Designing a nanobody against a bacterial UspA domain

The target was a UspA domain-containing protein from bacteria: MKMVNSIKPTETTFQRILFCTDFSENADFAFNFAVDAATRHPGSQLYLLHVIPETEAQFWKSYIYEVEGIDAKARHDINERIDQTYRSKLPKDLELKVEFRIGKDYQEILRFTRENQIDLIVMGRQGHNALQEAFFGNVTEKVVRKADSVVLVVPLSYRERLSNS

The starting binder was a nanobody, numbered here sequentially along its chain: QVQLQESGGGLVQPGGSLRLSCAASGRIAYIRSMSWFRQAPGKEREFVAVARLPFRLAFYADSVQGRFTVSRDDAKNTVYLQMNSLKPEDTAVYYCAILARYYDGDDYVYWGQGTQVTVSA

Structure prediction before any mutation:
Amino acid sequence: MKMVNSIKPTETTFQRILFCTDFSENADFAFNFAVDAATRHPGSQLYLLHVIPETEAQFWKSYIYEVEGIDAKARHDINERIDQTYRSKLPKDLELKVEFRIGKDYQEILRFTRENQIDLIVMGRQGHNALQEAFFGNVTEKVVRKADSVVLVVPLSYRERLSNS
Amino acid sequence: QVQLQESGGGLVQPGGSLRLSCAASGRIAYIRSMSWFRQAPGKEREFVAVARLPFRLAFYADSVQGRFTVSRDDAKNTVYLQMNSLKPEDTAVYYCAILARYYDGDDYVYWGQGTQVTVSA
Repeated sequence: MKMVNSIKPTETTFQRILFCTDFSENADFAFNFAVDAATRHPGSQLYLLHVIPETEAQFWKSYIYEVEGIDAKARHDINERIDQTYRSKLPKDLELKVEFRIGKDYQEILRFTRENQIDLIVMGRQGHNALQEAFFGNVTEKVVRKADSVVLVVPLSYRERLSNS
Repeated sequence: QVQLQESGGGLVQPGGSLRLSCAASGRIAYIRSMSWFRQAPGKEREFVAVARLPFRLAFYADSVQGRFTVSRDDAKNTVYLQMNSLKPEDTAVYYCAILARYYDGDDYVYWGQGTQVTVSA
């Protein structure tokens, strides 16, 4: 049995919002839009996901094994960056749920999205060292192509238009 | 191709200082970390220090904590190791290593050729 309800424009809501970051300038700018989305949807949950590349995790295991607790130290370093860069910008009544994954970045983003029933993904158009010949970063392109949720892609250049208006 | 060029090694007396540098060049899309390792004769290569991009904090092996400082110039893809209060046990070949994304979209570890540091009276 199939039940069909019409969707009115005012009934589209985002209740589980994912912000993806690689700590690039574009990601930092995109965060403002994730906060705005969460603020406009009272009761929504805002997640921050950072994917640690499997190659970086393997590098630590293979070459830095003698440093006890290196994973914990690395996570602490990342958490301090998140506090300084993102949590400091939050309204007091908005909680940021910070999550880490190890793996290939777009795959872990898509997996997290499915597992947590994310309604909206917010990310920058580019990542670190954006290549001038590419309009999308590799991660963003693959997420946009494969995600089942709404994806909001924020170009860094939009910051200039906001500043000049 | 990606190439690493270390420099700054040499002979120094105990208590002295040296500054190593490592410049990365070639088709690098972005660098995730820049590290220093060392290998003394007859010993396994050991970790010395790492600077992780884009993070501010660096991590050090206990044996060099407080004496060595890693820093970087992101515009030049260069990492430095300032070595102060050098001891004879710091004598080793020092290797630069980077974890970086190549233009094919994959990450690789790249190693330098090494630079000799000798601390002796």

All structures were modeled, and every effect on binding is a prediction drawn from them, not a measurement.

Variant 1. The S35Y mutant looked like a step backward in predicted binding. The binder's S35, in CDR1, had only grazed target F59. Tyrosine lay against target F59 and I64 and hydrogen-bonded to target W60, but binder P54 stopped resting on target R81. The large ring may have gained its local contacts at the expense of the fit elsewhere, and the serine was kept.

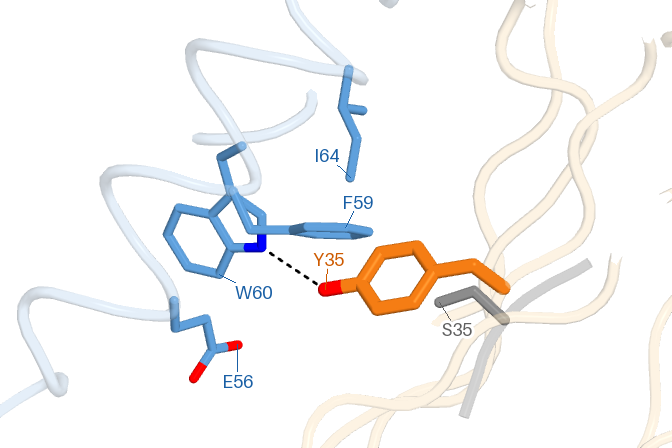
S35Y is shown with target E56, F59, W60 and I64, with the old side chain gray, the new one orange and target residues blue. Here and below, any dashes link polar atoms that lie close in one sampled model; some don't hold up in repeat predictions, and the text doesn't count them.

Variant 2. Swapped into the working design, Y30G impaired predicted binding. The CDR1 tyrosine had leaned on H128 in a target loop, and with glycine the complex could not be modeled reliably. Glycine removes the ring and loosens the backbone, either of which could have mattered. Y30 stayed.

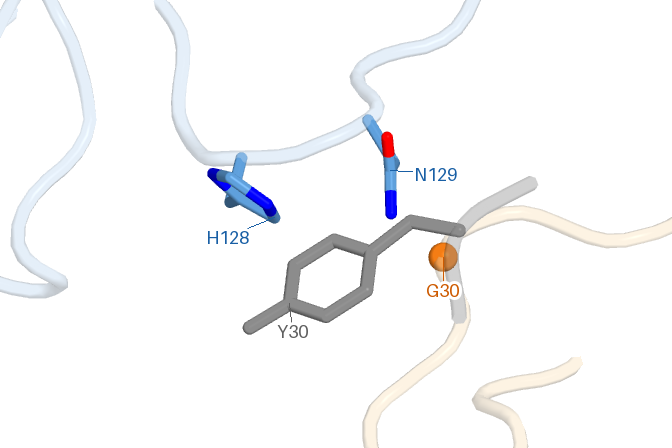
Y30G is shown with target H128 and N129.

Variant 3. S33N + P54A was a probable improvement in the prediction. In CDR1, serine had skimmed target F59, whereas the longer asparagine met both E56 and F59 on that target helix. In CDR2, alanine retained none of the proline's contacts with target F23, R81 and H128. The binder shifted, however, so that its L53 reached target H128 and its F55 took over the backbone hydrogen bond to target R81. Neither edit could be credited alone, and both entered the working design.

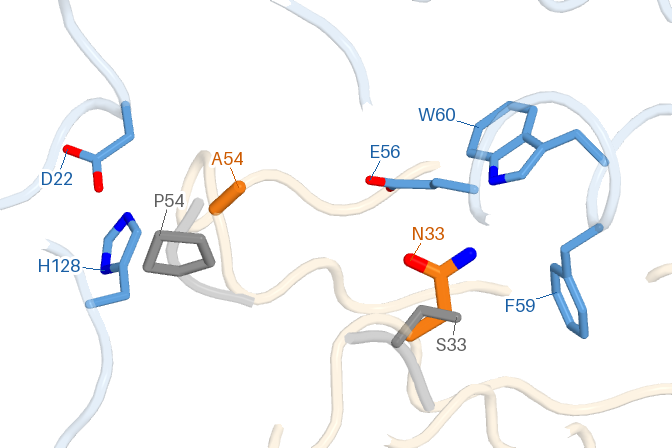
S33N + P54A is shown with target E56, F59, W60 and H128, the old binder laid onto the new pose.

Variant 4. D107R was examined next, and predicted binding was greatly diminished by it. The CDR3 aspartate had sat against target T55 and hydrogen-bonded to it. With arginine, no dependable binding arrangement emerged. A long, positive side chain was probably a poor substitute for a short hydrogen-bond acceptor here, and D107 was retained.

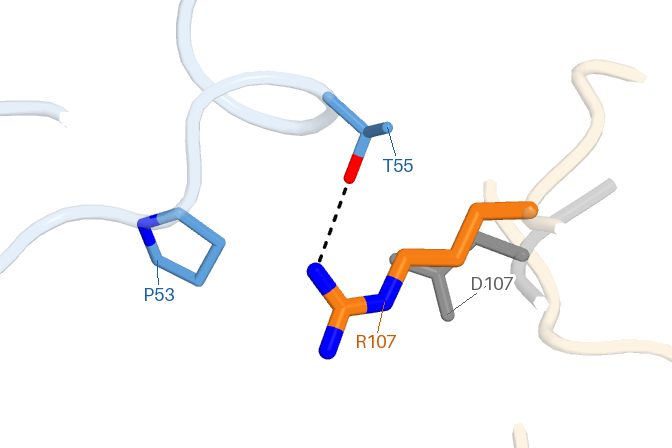
D107R is shown with target P53 and T55.

Variant 5. For L57I + L99F, the prediction was much worse. Binder L57 in CDR2 had rested on target D77 and I78, and binder L99 in CDR3 on target T55, E56 and F59. The variant's placement was too uncertain to assign new contacts. A rigid ring at position 99 might have crowded the target helix, but the paired edits could not be separated, and both were dropped.

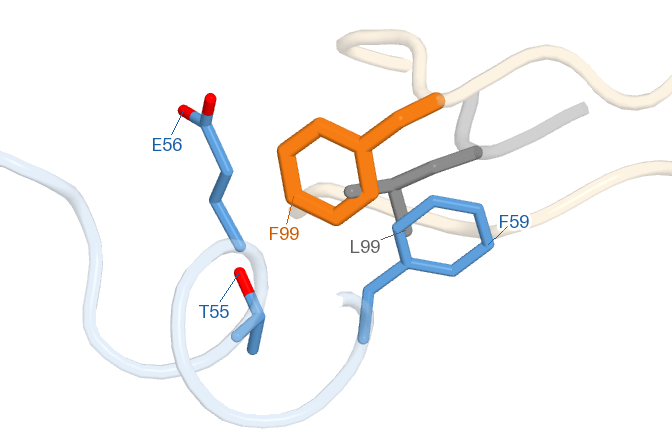
L99F is shown with target T55, E56 and F59.

Variant 6. The L99Q mutant appeared to be a setback for predicted binding. Glutamine preserved the leucine's contacts with target E56 and F59 and formed hydrogen bonds to target T55, including its backbone. Binder R32 gained contact with target E56 while binder N33 lost it. The hydrogen bonds perhaps failed to repay the cost of burying a polar amide beside an aromatic ring. Leucine remained.

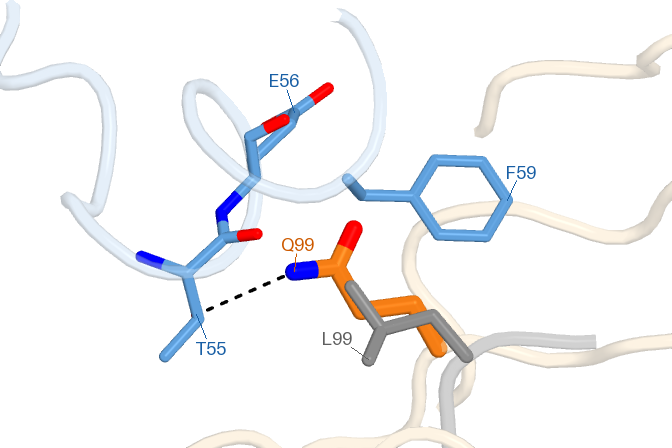
L99Q is shown with target T55, E56 and F59.

Variant 7. Introduced into the working design, R52K + L53S severely weakened modeled binding. In CDR2, lysine maintained the arginine's salt bridge with target E56 but not its contact with target W60. Serine only brushed target H128, where leucine had fitted closely, and binder L57 parted from target I78. Preserving the charge was thus not enough, possibly because both edits removed close packing. Neither was kept.

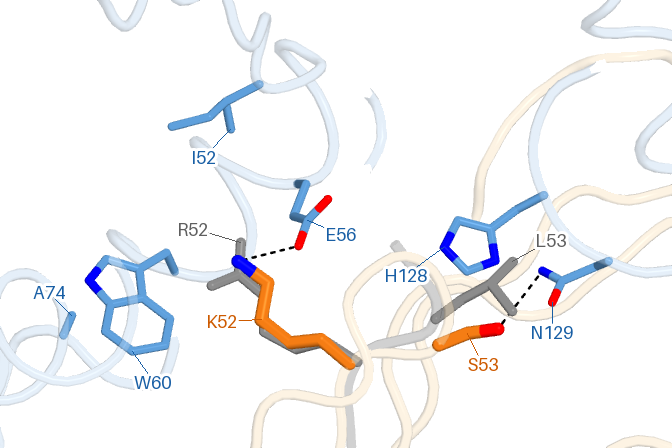
R52K + L53S is shown with target E56, W60, H128 and N129.

Variant 8. L53Y + L99G was predicted to be a large impairment. The binder's leucines had covered target H128 and the target patch of T55, E56 and F59, respectively, and the variant gave no trustworthy model of the complex. Glycine could have left that patch bare, or tyrosine could have been too bulky. The cause was unresolved, and the pair was discarded.

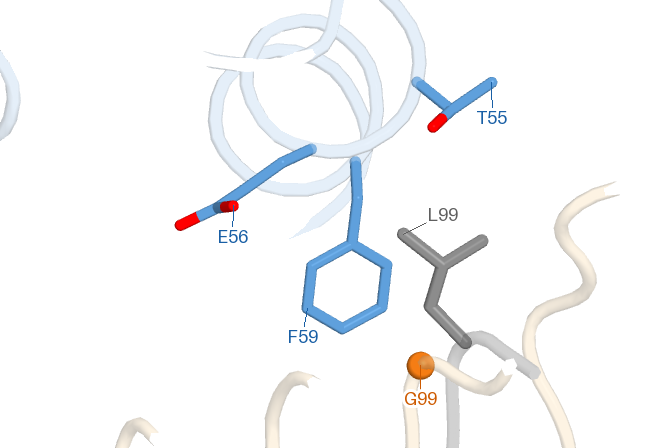
L99G is shown with target T55, E56 and F59.

Variant 9. When R52Y was examined, predicted binding was reduced. Tyrosine touched target E56 but lacked the arginine's salt bridge and its contact with target W60. Binder F55 also came away from target F23, H50 and I78. This suggested that the stiff ring disturbed the seating of CDR2, so the working design kept R52.

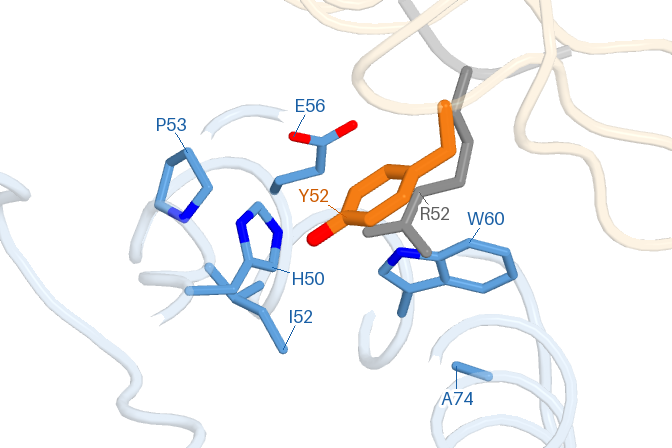
R52Y is shown with target H50, P53, E56 and W60.

Variant 10. For A29S + L99V, the predicted verdict was better. The CDR1 alanine had lightly touched target N129 and L131, and serine made no lasting contact. Valine covered the same target T55, E56 and F59 as leucine, with a shorter, still nonpolar side chain. Binder R32 reached target E56 and framework F37 met target F59, although binder D107 lost its hydrogen bond to target T55. Valine may have allowed a closer approach, but it was not tested alone. Both edits were carried forward.

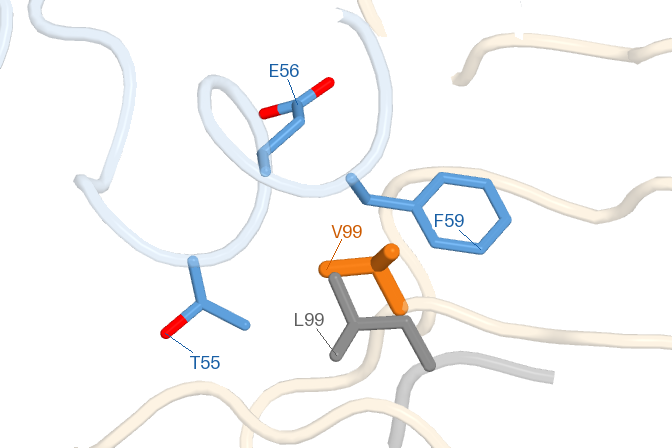
L99V is shown with target T55, E56 and F59.

Variant 11. The R52S + G105A mutant looked essentially neutral in the model. Serine gave up the arginine's hold on target E56 and W60, and binder position 105, in CDR3, made no persistent contact with either side chain. Meanwhile, binder N33 hydrogen-bonded to target E56 and binder V50 settled against target W60. These neighbors may have compensated, implying that the salt bridge was dispensable. The working design was unchanged.

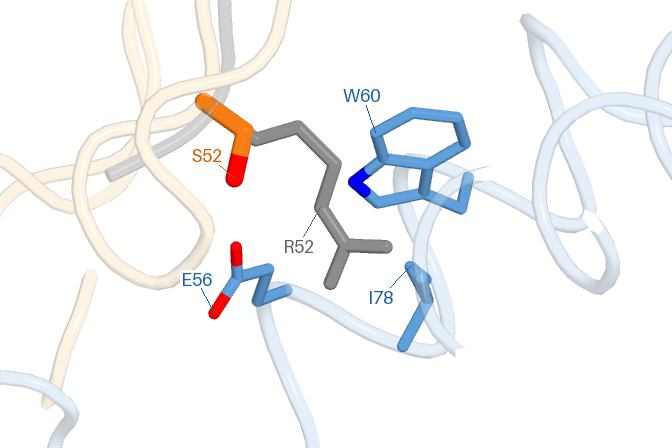
R52S is shown with target E56, W60 and I78.

Variant 12. Placed in the working design, S29I + G105K sharply lowered predicted binding. Isoleucine made only glancing contact with the target loop from N129 to L131, and the lysine found no stable partner. Binder R56 lost a backbone hydrogen bond to target R81, and binder V99 left target T55. These changes did not clearly explain so large a drop, and both edits were rejected.

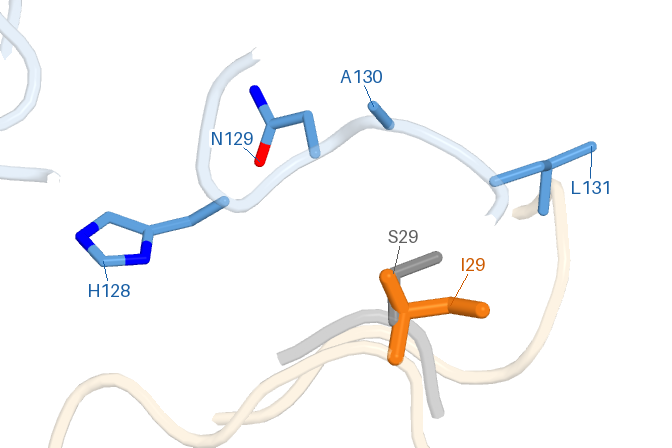
S29I is shown with target H128, N129, A130 and L131.

Variant 13. L53R was probably neutral for predicted binding. Arginine lay along target H128 as leucine had, and added a hydrogen bond to it. Binder F55 gained target T85, while binder R56 lost its backbone hydrogen bond to target R81. The gains and losses may have canceled, and L53 stayed.

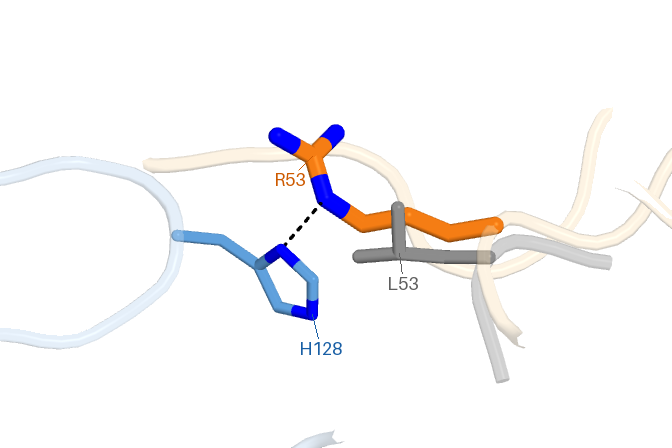
L53R is shown with target H128.

Variant 14. Here L57I was examined alone, and predicted binding was about unaffected. Isoleucine kept the leucine's contacts with target D77 and I78 but not R81, and binder R56 came close to that similarly charged target arginine. Although the background had changed, this tolerance pointed toward L99F as the likelier problem in variant 5. L57 was retained.

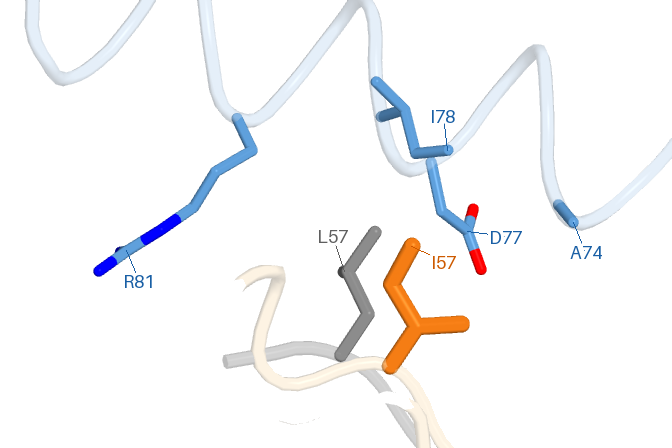
L57I is shown with target A74, D77, I78 and R81.

Variant 15. For R52L, the prediction came out better. Leucine gave up the salt bridge to target E56 but stayed against target W60. The glutamate instead formed a salt bridge with binder R32 and a hydrogen bond with binder N33, while binder V50 also reached the tryptophan. A moderate nonpolar side chain plausibly suited this aromatic neighborhood, with CDR1 satisfying the charge. R52L joined the working design.

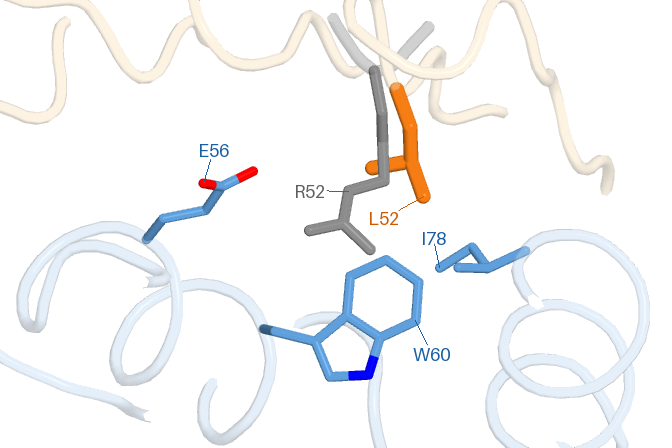
R52L is shown with target E56, W60 and I78.

Variant 16. The R32Y mutant looked like a step forward in predicted binding. The CDR1 tyrosine kept the arginine's packing with target P53 and E56, without its salt bridge to E56 or hydrogen bond to target H50. Binder L53 regained target H128, lost in the previous step, and binder F55 exchanged target I78 for R81 and I82, while binder L52 slipped off target W60. Aromatic rings often stack well on proline, which may have outweighed the lost polar bonds. The edit was adopted.

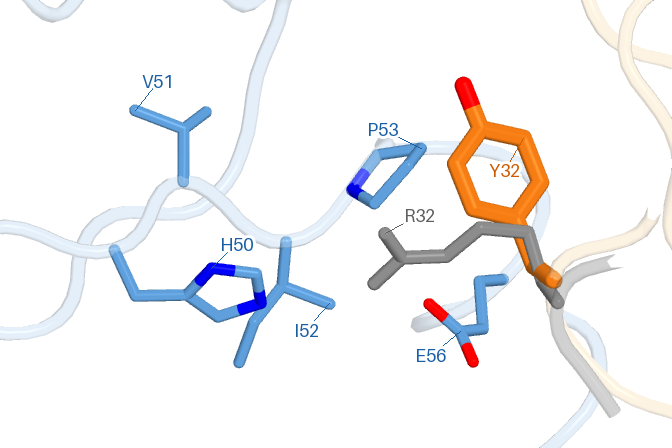
R32Y is shown with target H50, I52, P53 and E56.

The best design overall carried A29S + R32Y + S33N + R52L + P54A + L99V and was predicted, with a confidently modeled interface, to bind far better than the start: QVQLQESGGGLVQPGGSLRLSCAASGRISYIYNMSWFRQAPGKEREFVAVALLAFRLAFYADSVQGRFTVSRDDAKNTVYLQMNSLKPEDTAVYYCAIVARYYDGDDYVYWGQGTQVTVSA

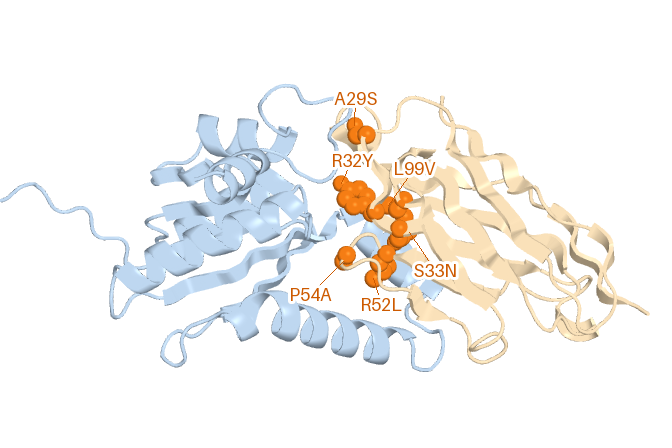
The final complex is shown with the target pale blue, the binder pale orange and the side chains that differ from the start as orange spheres.

The predictions favored broad nonpolar coverage of the target's helices. Binder F37, F47, V50, V109 and W111 covered the stretch from target F59 to I70. In CDR2, F55 sat among target F23, R81, I82, T85 and Y86, while L57 and binder F59 followed the target helix from I70 to R81. Of these binder positions only 57 was varied, and it accepted leucine or isoleucine.

Around target P53, T55 and E56, the preferred binder had an aromatic ring at 32, asparagine at 33, leucine at 52, a compact aliphatic side chain at 99 and aspartate at 107, although the choices at 33 and 99 came from paired edits. Target H128 was best served by keeping binder Y30, with leucine or arginine at 53. Binder R101 and D106 supplied salt bridges to target D105 and K104, respectively.

The predictions argued against tyrosine at binder positions 35 and 52, glycine at 30, glutamine at 99 and arginine at 107, and less conclusively against phenylalanine or glycine at 99. Added hydrogen bonds did not guarantee a gain, and at target E56 the models favored close packing and a neutral hydrogen-bond partner over a salt bridge.